Globin from Collembola: one minibinder, one round of replacements at a time

The target is a globin from Collembola (the sequence may be one domain of it), and the binder is a 90-residue minibinder.

Target sequence: MSLTAEEKTAVQDTWGVVAKDLKGNSIKVFLHFFTMFPEYQKLFRGFADTPMDQLPENRRFKAHAFTVVSAINGLIDNLDDPEMLCELLVKTGQNHAKRSIKIGDFKNLNDCLMDLFSKIFGEAWTPVAKSGWSKVFSVVLEKVAEGLKLNE

Starting binder sequence: SEKSREFVSFVYDAFLVLKEMFKAGNQKIAVQLLKYALEVLEEIDEVDKQDLNSIEDRLSVLENIAKKTNDKEALKLIRKVMAAVEKFRQ

Computed backbone of the complex, before any changes:
């Protein structure tokens, strides 16, 4: 991963804000995701038809949202270990290939996160922070795509 | 069944994250993931035998990791999940 020291610090600092309330922020991420891309809610049989105002209390929604955001936390905690980070991302792709998930779906989630970050970080959403997160998401997409291809 | 496939899919994703949290020493996140797993298990009526074997294998790996890191709270929760999963064999 080709992050500069400044980009790495900016990514870690902005993520640190999210990590202060990982449970609550995981719910906000997925409410935003379903607002931007309503079709994705139907892929989750446990809450496919649950109204948006009831999702924060749905057990399966909370568990799924927290699992995904915790995975992102693990990636940010391991920016210095590119081999382990890449292995995790490839395995993530392999797991999702079995569920008819495509690379474009991960891109839409990444776009959702970038949009949300632009709205919640205020002055901390600097050009350096944006560049750092863009590079992180580019590696995520590359390695997830590799994992999706392994199940072809 | 589709109910057991949904749970197994959650287990696969959660297992990868739990291993990462144990490696990083992030006990707070690991404990919360295990608490959510227990909540999801309350909604599951049945699990196919092959899925049950796969879930128990993964839980055994997590138990060994928790023993090596001496994480008493996580170990207690992993064992609660193992016990809850065992009930599907009755």
């Amino acid at each position: 991963m080709s992050l500069t020291a400044e980009e790495k610090t900016a990514v870690q600092d902005t993520w640190g804000v999210v990590a202060k309330d990982l449970k609550g922020n995981s719910i906000k991420v997925f409410l935003h995701f379903f607002t931007m891309f309503p079709e994705y809610q139907k892929l989750f049989r446990g809450f496919a038809d649950t109204p948006m105002d009831q999702l924060p209390e749905n057990r399966r929604f909370k568990a799924h949202a927290f699992t995904v955001v915790s995975a992102i936390n693990g990636l940010i905690d391991n920016l210095d270990d590119p081999e382990m980070l890449c292995e995790l991302l490839v395995k993530t792709g392999q797991n999702h290939a079995k569920r008819s998930i495509k690379i474009g779906d991960f891109k839409n989630l990444n776009d959702c996160l970038m949009d949300l970050f632009s709205k919640i970080f205020g002055e901390a959403w600097t050009p350096v922070a944006k560049s750092g997160w863009s590079k992180v998401f580019s590696v995520v997409l590359e390695k997830v795509a590799e994992g999706l291809k392994l199940n072809e | 069944s589709e109910k057991s496939r949904e749970f197994v899919s959650f287990v696969y994703d959660a297992f990868l994250v739990l291993k990462e949290m144990f490696k990083a020493g992030n006990q707070k996140i690991a404990v919360q993931l295990l608490k959510y797993a227990l909540e999801v298990l309350e909604e599951i009526d049945e699990v196919d035998k092959q899925d049950l074997n796969s879930i128990e294998d993964r839980l055994s790996v997590l138990e060994n990791i928790a023993k090596k890191t001496n994480d008493k709270e996580a170990l207690k929760l992993i064992r609660k999940v193992m016990a809850a999963v065992e009930k599907f064999r009755q």

Every structure below, and every gain, loss or tie, is a computational estimate; nothing here was measured in the lab.

1. The first round made two replacements in the starting design, E6K and E43R. E6, on the binder's helix 1, lay against the target's R45, hydrogen-bonded to the backbone of G46 and formed a salt bridge with R60. E43, on helix 2, lay against R59 and also paired with R60. The double variant was scored against the starting design, and its predicted binding was judged far worse, so the start remained the best design so far. The model found no placement it could trust for either new side chain. A likely reason is charge: both replacements put a positive group where the target is already crowded with arginines. The round can't say which one did more harm.

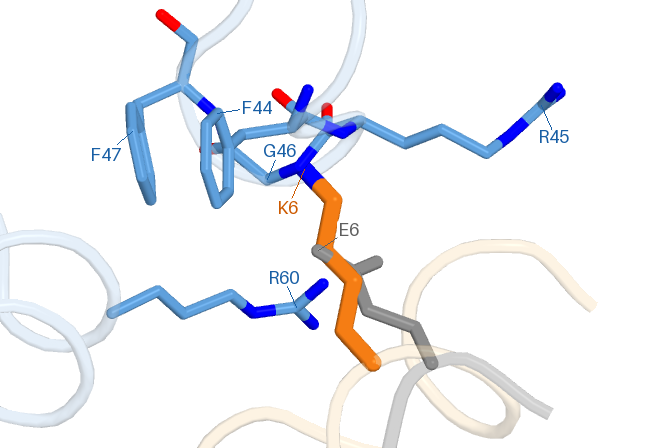
Close-up of E6K laid onto the earlier design's pose, with the old side chain in gray, the new one in orange and the target's F44, R45, G46, F47 and R60 in blue. These views use one predicted model apiece and draw its polar contacts as dashes; the description keeps to bonds found in a majority of the models.

2. The second round tried E6P on the same starting design, at the helix 1 position that touched R45, G46 and R60. With E6P introduced, the predicted affinity of the binder for the target fell, and the start was kept. P6 still rested against R45, but the hydrogen bond to G46 and the salt bridge with R60 were gone. Elsewhere, the binder's E20 lost its contact with the target's M84. Proline has no charge to offer an arginine and fits poorly inside a helix, so either property could plausibly account for the drop.

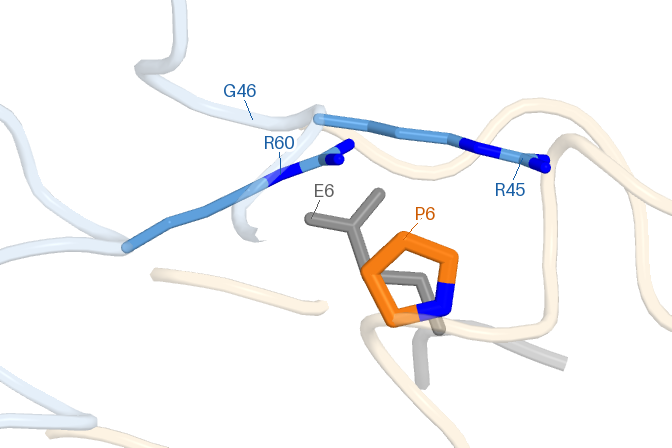
Close-up of E6P with the target's R45, G46 and R60.

3. Next came N26R, in the loop between the binder's two helices. N26 made only slight contact with the target's N73 and D77. Predicted binding of the target after N26R improved, and this variant became the best design so far. R26 formed a salt bridge with D77, while E20 again lost its contact with M84. The likely reason is simple: a positive side chain now faces an acidic residue that the neutral asparagine had barely used.

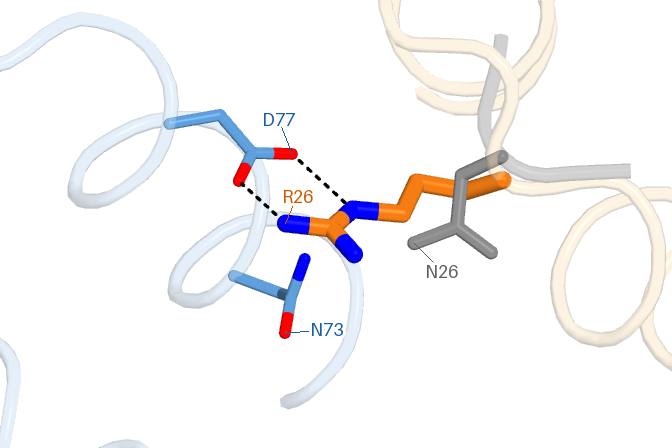
Close-up of N26R with the target's N73 and D77.

4. Round four took the N26R design and applied E43S. In that design E43, on helix 2, formed salt bridges with both R59 and R60 of the target. E43S is likely, relative to the best design so far, strongly detrimental to binding the target, and it was dropped. No reliable position emerged for S43. Serine is small and uncharged, so it probably can't replace what the glutamate gave those two arginines.

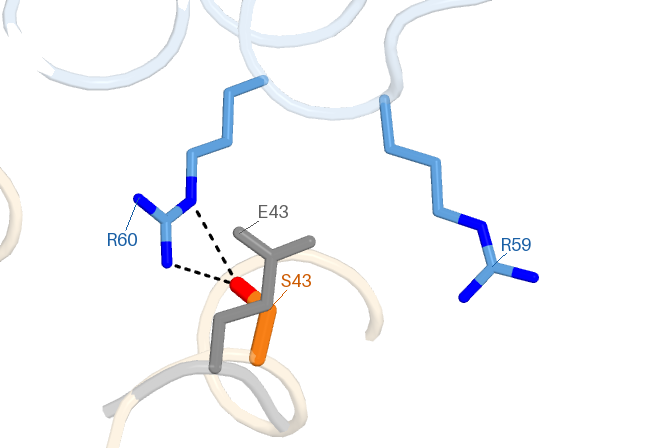
Close-up of E43S with the target's R59 and R60.

5. The same position was then given a large aromatic side chain, E43F, again in place of the glutamate paired with R59 and R60. By prediction, E43F likely disfavors complex formation, and by a wide margin, so the N26R design stood. Once more the new residue had no dependable placement. Phenylalanine brings plenty of surface but no negative charge, which suggests that size alone doesn't make up for the lost charge here.

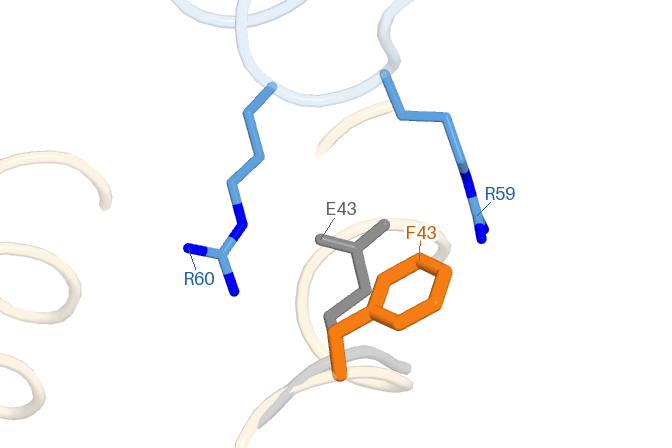
Close-up of E43F laid onto the earlier design's pose, with the target's R59 and R60.

6. Round six went back to helix 1 with E6L. In the best design so far, E6 hydrogen-bonded to the backbone of R45 and G46, lay against R45 and formed a salt bridge with R60. The E6L variant was scored against that design, and its predicted binding was judged far worse; it was not carried forward. The model gave no confident view of L6 against the target. Leucine is about as large as glutamate but can neither pair with an arginine nor accept a hydrogen bond, and that is the likely problem.

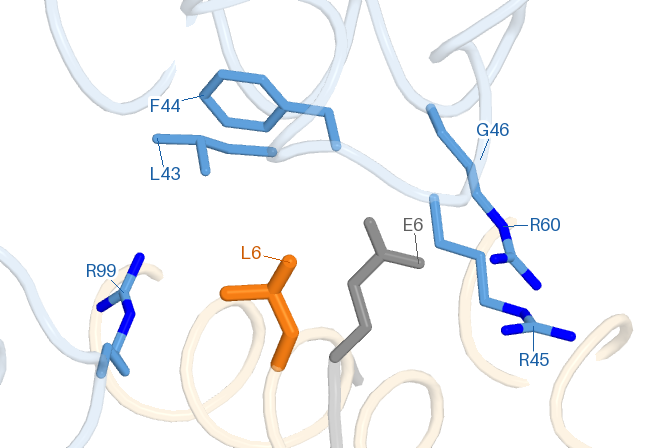
Close-up of E6L laid onto the earlier design's pose, with the target's L43, F44, R45, G46, R60 and R99.

7. Two replacements were made together here, V17I on helix 1 and L33P on helix 2. V17 sat against the target's S70 and A71, and L33 against F66 and T67. With both introduced, the predicted affinity of the binder for the target fell sharply, and the N26R design was kept. Neither new residue could be placed with confidence. Proline within a helix is a plausible culprit, since it tends to disrupt the fold that holds neighboring contacts in place, but V17I was never tried alone, so its share is unknown.

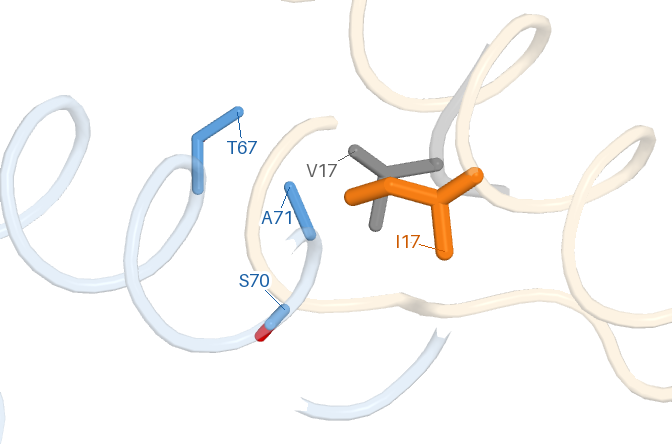
Close-up of V17I laid onto the earlier design's pose, with the target's T67, S70 and A71.

8. F10Y was a small change on helix 1, adding one hydroxyl to a ring that rested on the target's A63. Predicted binding of the target after F10Y deteriorated badly, and the best design so far was unchanged. The new tyrosine had no trustworthy pose. The inference, a tentative one, is that the added polar group is unwelcome where the phenylalanine had met a small nonpolar alanine.

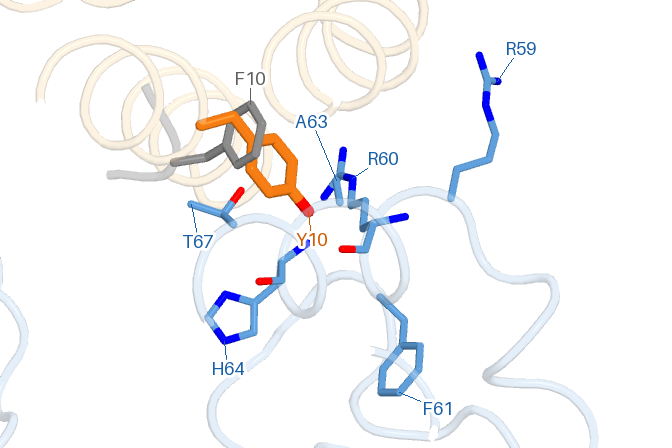
Close-up of F10Y laid onto the earlier design's pose, with the target's R59, R60, F61, A63, H64 and T67.

9. E39Y came next, still on the N26R design. E39, on helix 2, lay against the target's R59. E39Y is likely, relative to the best design so far, detrimental to binding the target, and it was rejected. Yet Y39 also lay against R59, the binder's Q32 gained a hydrogen bond to the target's K23, and E43 gained contact with R60. The listed contacts therefore don't explain the loss.

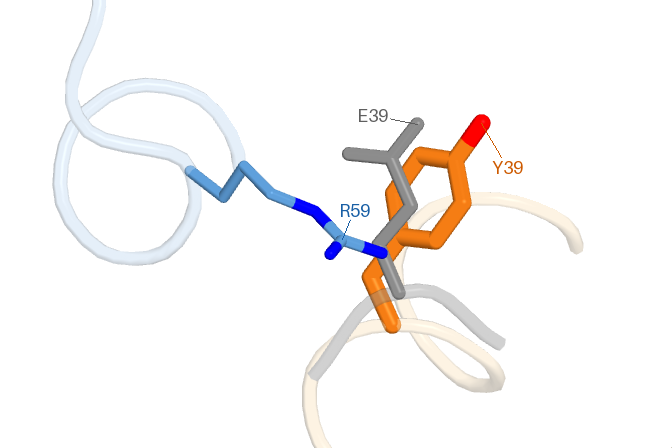
Close-up of E39Y with the target's R59.

10. Round ten paired L33Q with E39I, both on helix 2. L33 touched the target's F66 and T67, and E39 touched R59. Together, L33Q and E39I likely disfavor complex formation, strongly so by prediction, and the N26R design stayed in front. Q33 kept its contact with F66 and T67 and even added a hydrogen bond to T67; I39 still lay against R59, and E43 gained contact with R60. One possible reason is that a polar glutamine suits the greasy face of F66 less well than leucine, but E39I may share the blame.

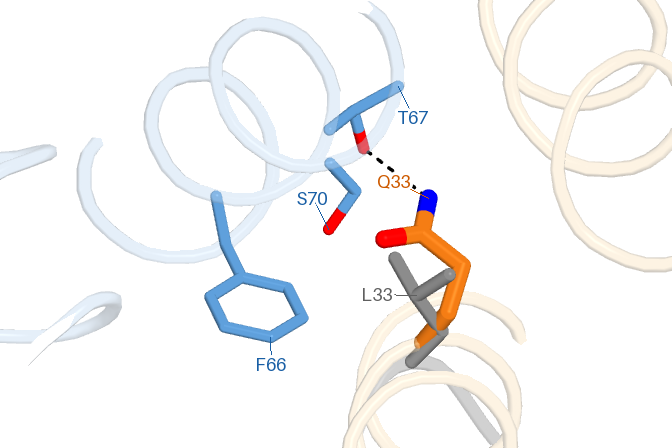
Close-up of L33Q with the target's F66, T67 and S70.

11. I29D replaced a nonpolar side chain at the start of helix 2, one that lay against the target's L22 and F66, with an acidic one. The I29D variant was scored against the N26R design, and its predicted binding was judged better, so it became the new best. D29 itself hardly met L22, F66 or N73. Elsewhere, the binder's M21 gained contact with F66 and its K23 a hydrogen bond to the target's N78, while L33 lost T67. These shifts are mixed, and the contacts don't clearly account for the gain.

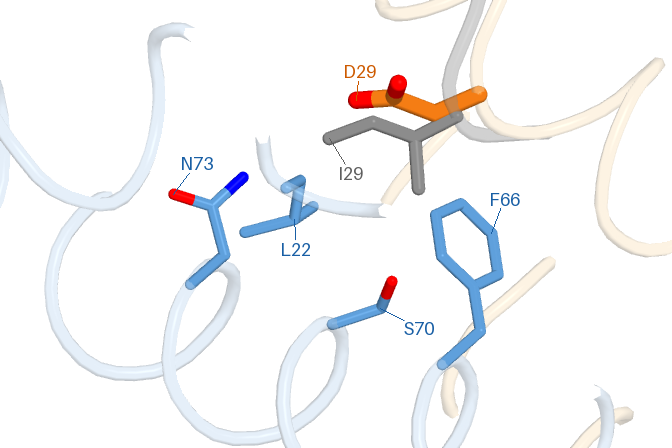
Close-up of I29D with the target's L22, F66, S70 and N73.

12. Two helix 1 replacements followed together on the I29D design, Y12E and A24H. Y12 had only a hydrogen bond from its own backbone to the target's N95, and A24 was barely in reach of D77. With both introduced, the predicted affinity of the binder for the target rose, and the pair was carried forward. E12 formed salt bridges with K98 and R99, and H24 lay against D77; the recent M21 and K23 contacts with F66 and N78 disappeared. An acid facing two basic residues is a sensible source of the gain, though the round doesn't separate it from A24H.

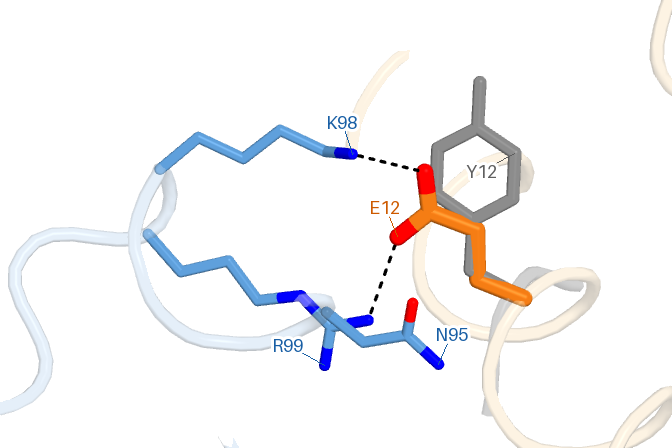
Close-up of Y12E with the target's N95, K98 and R99.

13. F10Y returned, this time with H24D, on the design just described. F10 rested on the target's A63, and H24 on D77. Predicted binding of the target after this pair of replacements deteriorated, and neither was kept. Y10 touched A63 and H64, while D24 set a negative charge close to the negative D77. M21 regained F66, and both V40 and E43 gained contact with R60, evidently without compensating. Repulsion at D77 is a likely contributor, but the tyrosine may be one too.

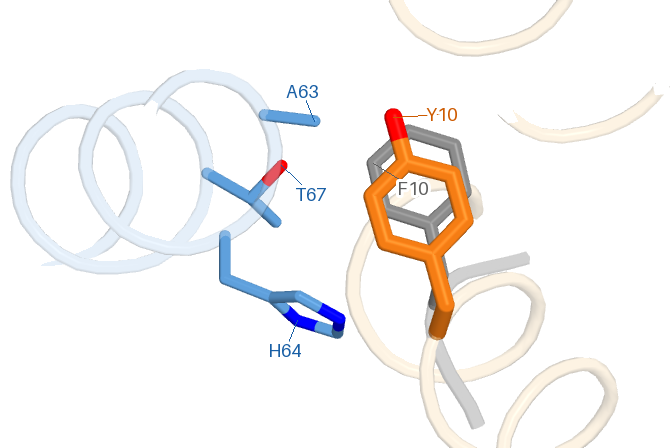
Close-up of F10Y with the target's A63, H64 and T67.

14. K23H changed a helix 1 lysine of the binder that only grazed the target's N78 and M84. K23H is likely, relative to the best design so far, neutral for binding the target, so the best design was left as it was. H23 made no lasting contact, and E6 gained a touch on F44. A side chain that contributed little was probably little missed.

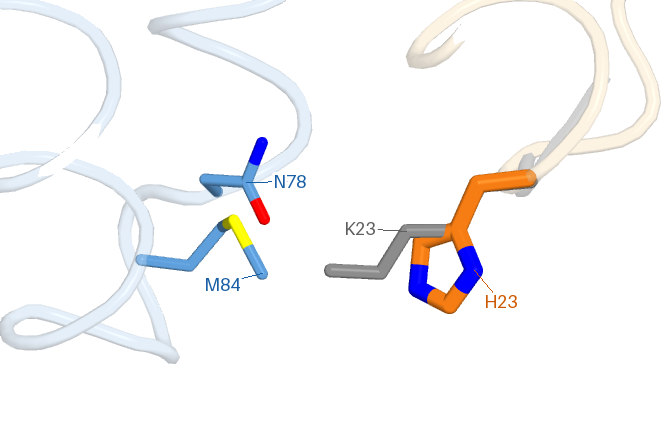
Close-up of K23H with the target's N78 and M84.

15. E39N revisited helix 2, where E39 now had only slight contact with the target's R59. By prediction, E39N likely leaves complex formation unaffected, and the replacement was not adopted. N39 lay against R59 and hydrogen-bonded to it, while M21 gained F66 and E43 gained R60. Asparagine gives up the charge but stays polar, and the two effects may roughly cancel.

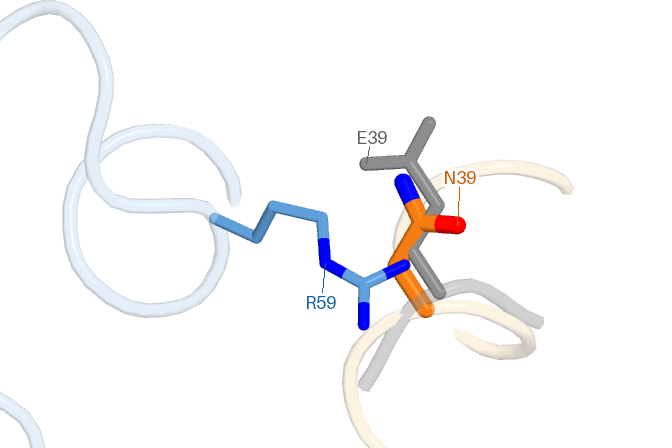
Close-up of E39N with the target's R59.

The overall best is therefore the design from round 12, which carries N26R, I29D, Y12E and A24H and is predicted to bind far better than the start.

Final binder sequence: SEKSREFVSFVEDAFLVLKEMFKHGRQKDAVQLLKYALEVLEEIDEVDKQDLNSIEDRLSVLENIAKKTNDKEALKLIRKVMAAVEKFRQ

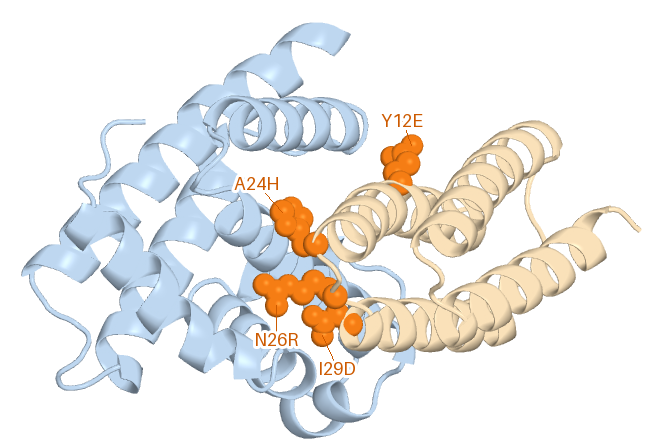
The whole final complex, with the target in pale blue, the binder in pale orange and the side chains that differ from the start as orange spheres.

What does this target want from a binder? The predictions favor acids facing its basic patch. E6 and E43 matter most clearly: every replacement tried at either position lost, whether positive, small, greasy or, at position 6, proline. E2, E12, D13 and E42 also pair with basic residues in the final model, although only position 12 was varied, and then alongside A24H. Near D77 the preference flips: R26 helped on its own, and an acid at position 24 is best avoided, though it was tested only together with F10Y.

Between these charged areas, the predictions favor nonpolar side chains. F10 should stay phenylalanine, since tyrosine lost both alone and in a pair. V17, L33 and Y36 cover S70, A71, F66 and A63; proline or glutamine at 33 appeared only in losing pairs, so caution there is reasonable rather than proven. Position 29 is the exception, where aspartate beat isoleucine for reasons the contacts don't show. Position 39 accepted asparagine but not tyrosine, and position 23 tolerated histidine, so both look like places to adjust other properties, with each change checked again.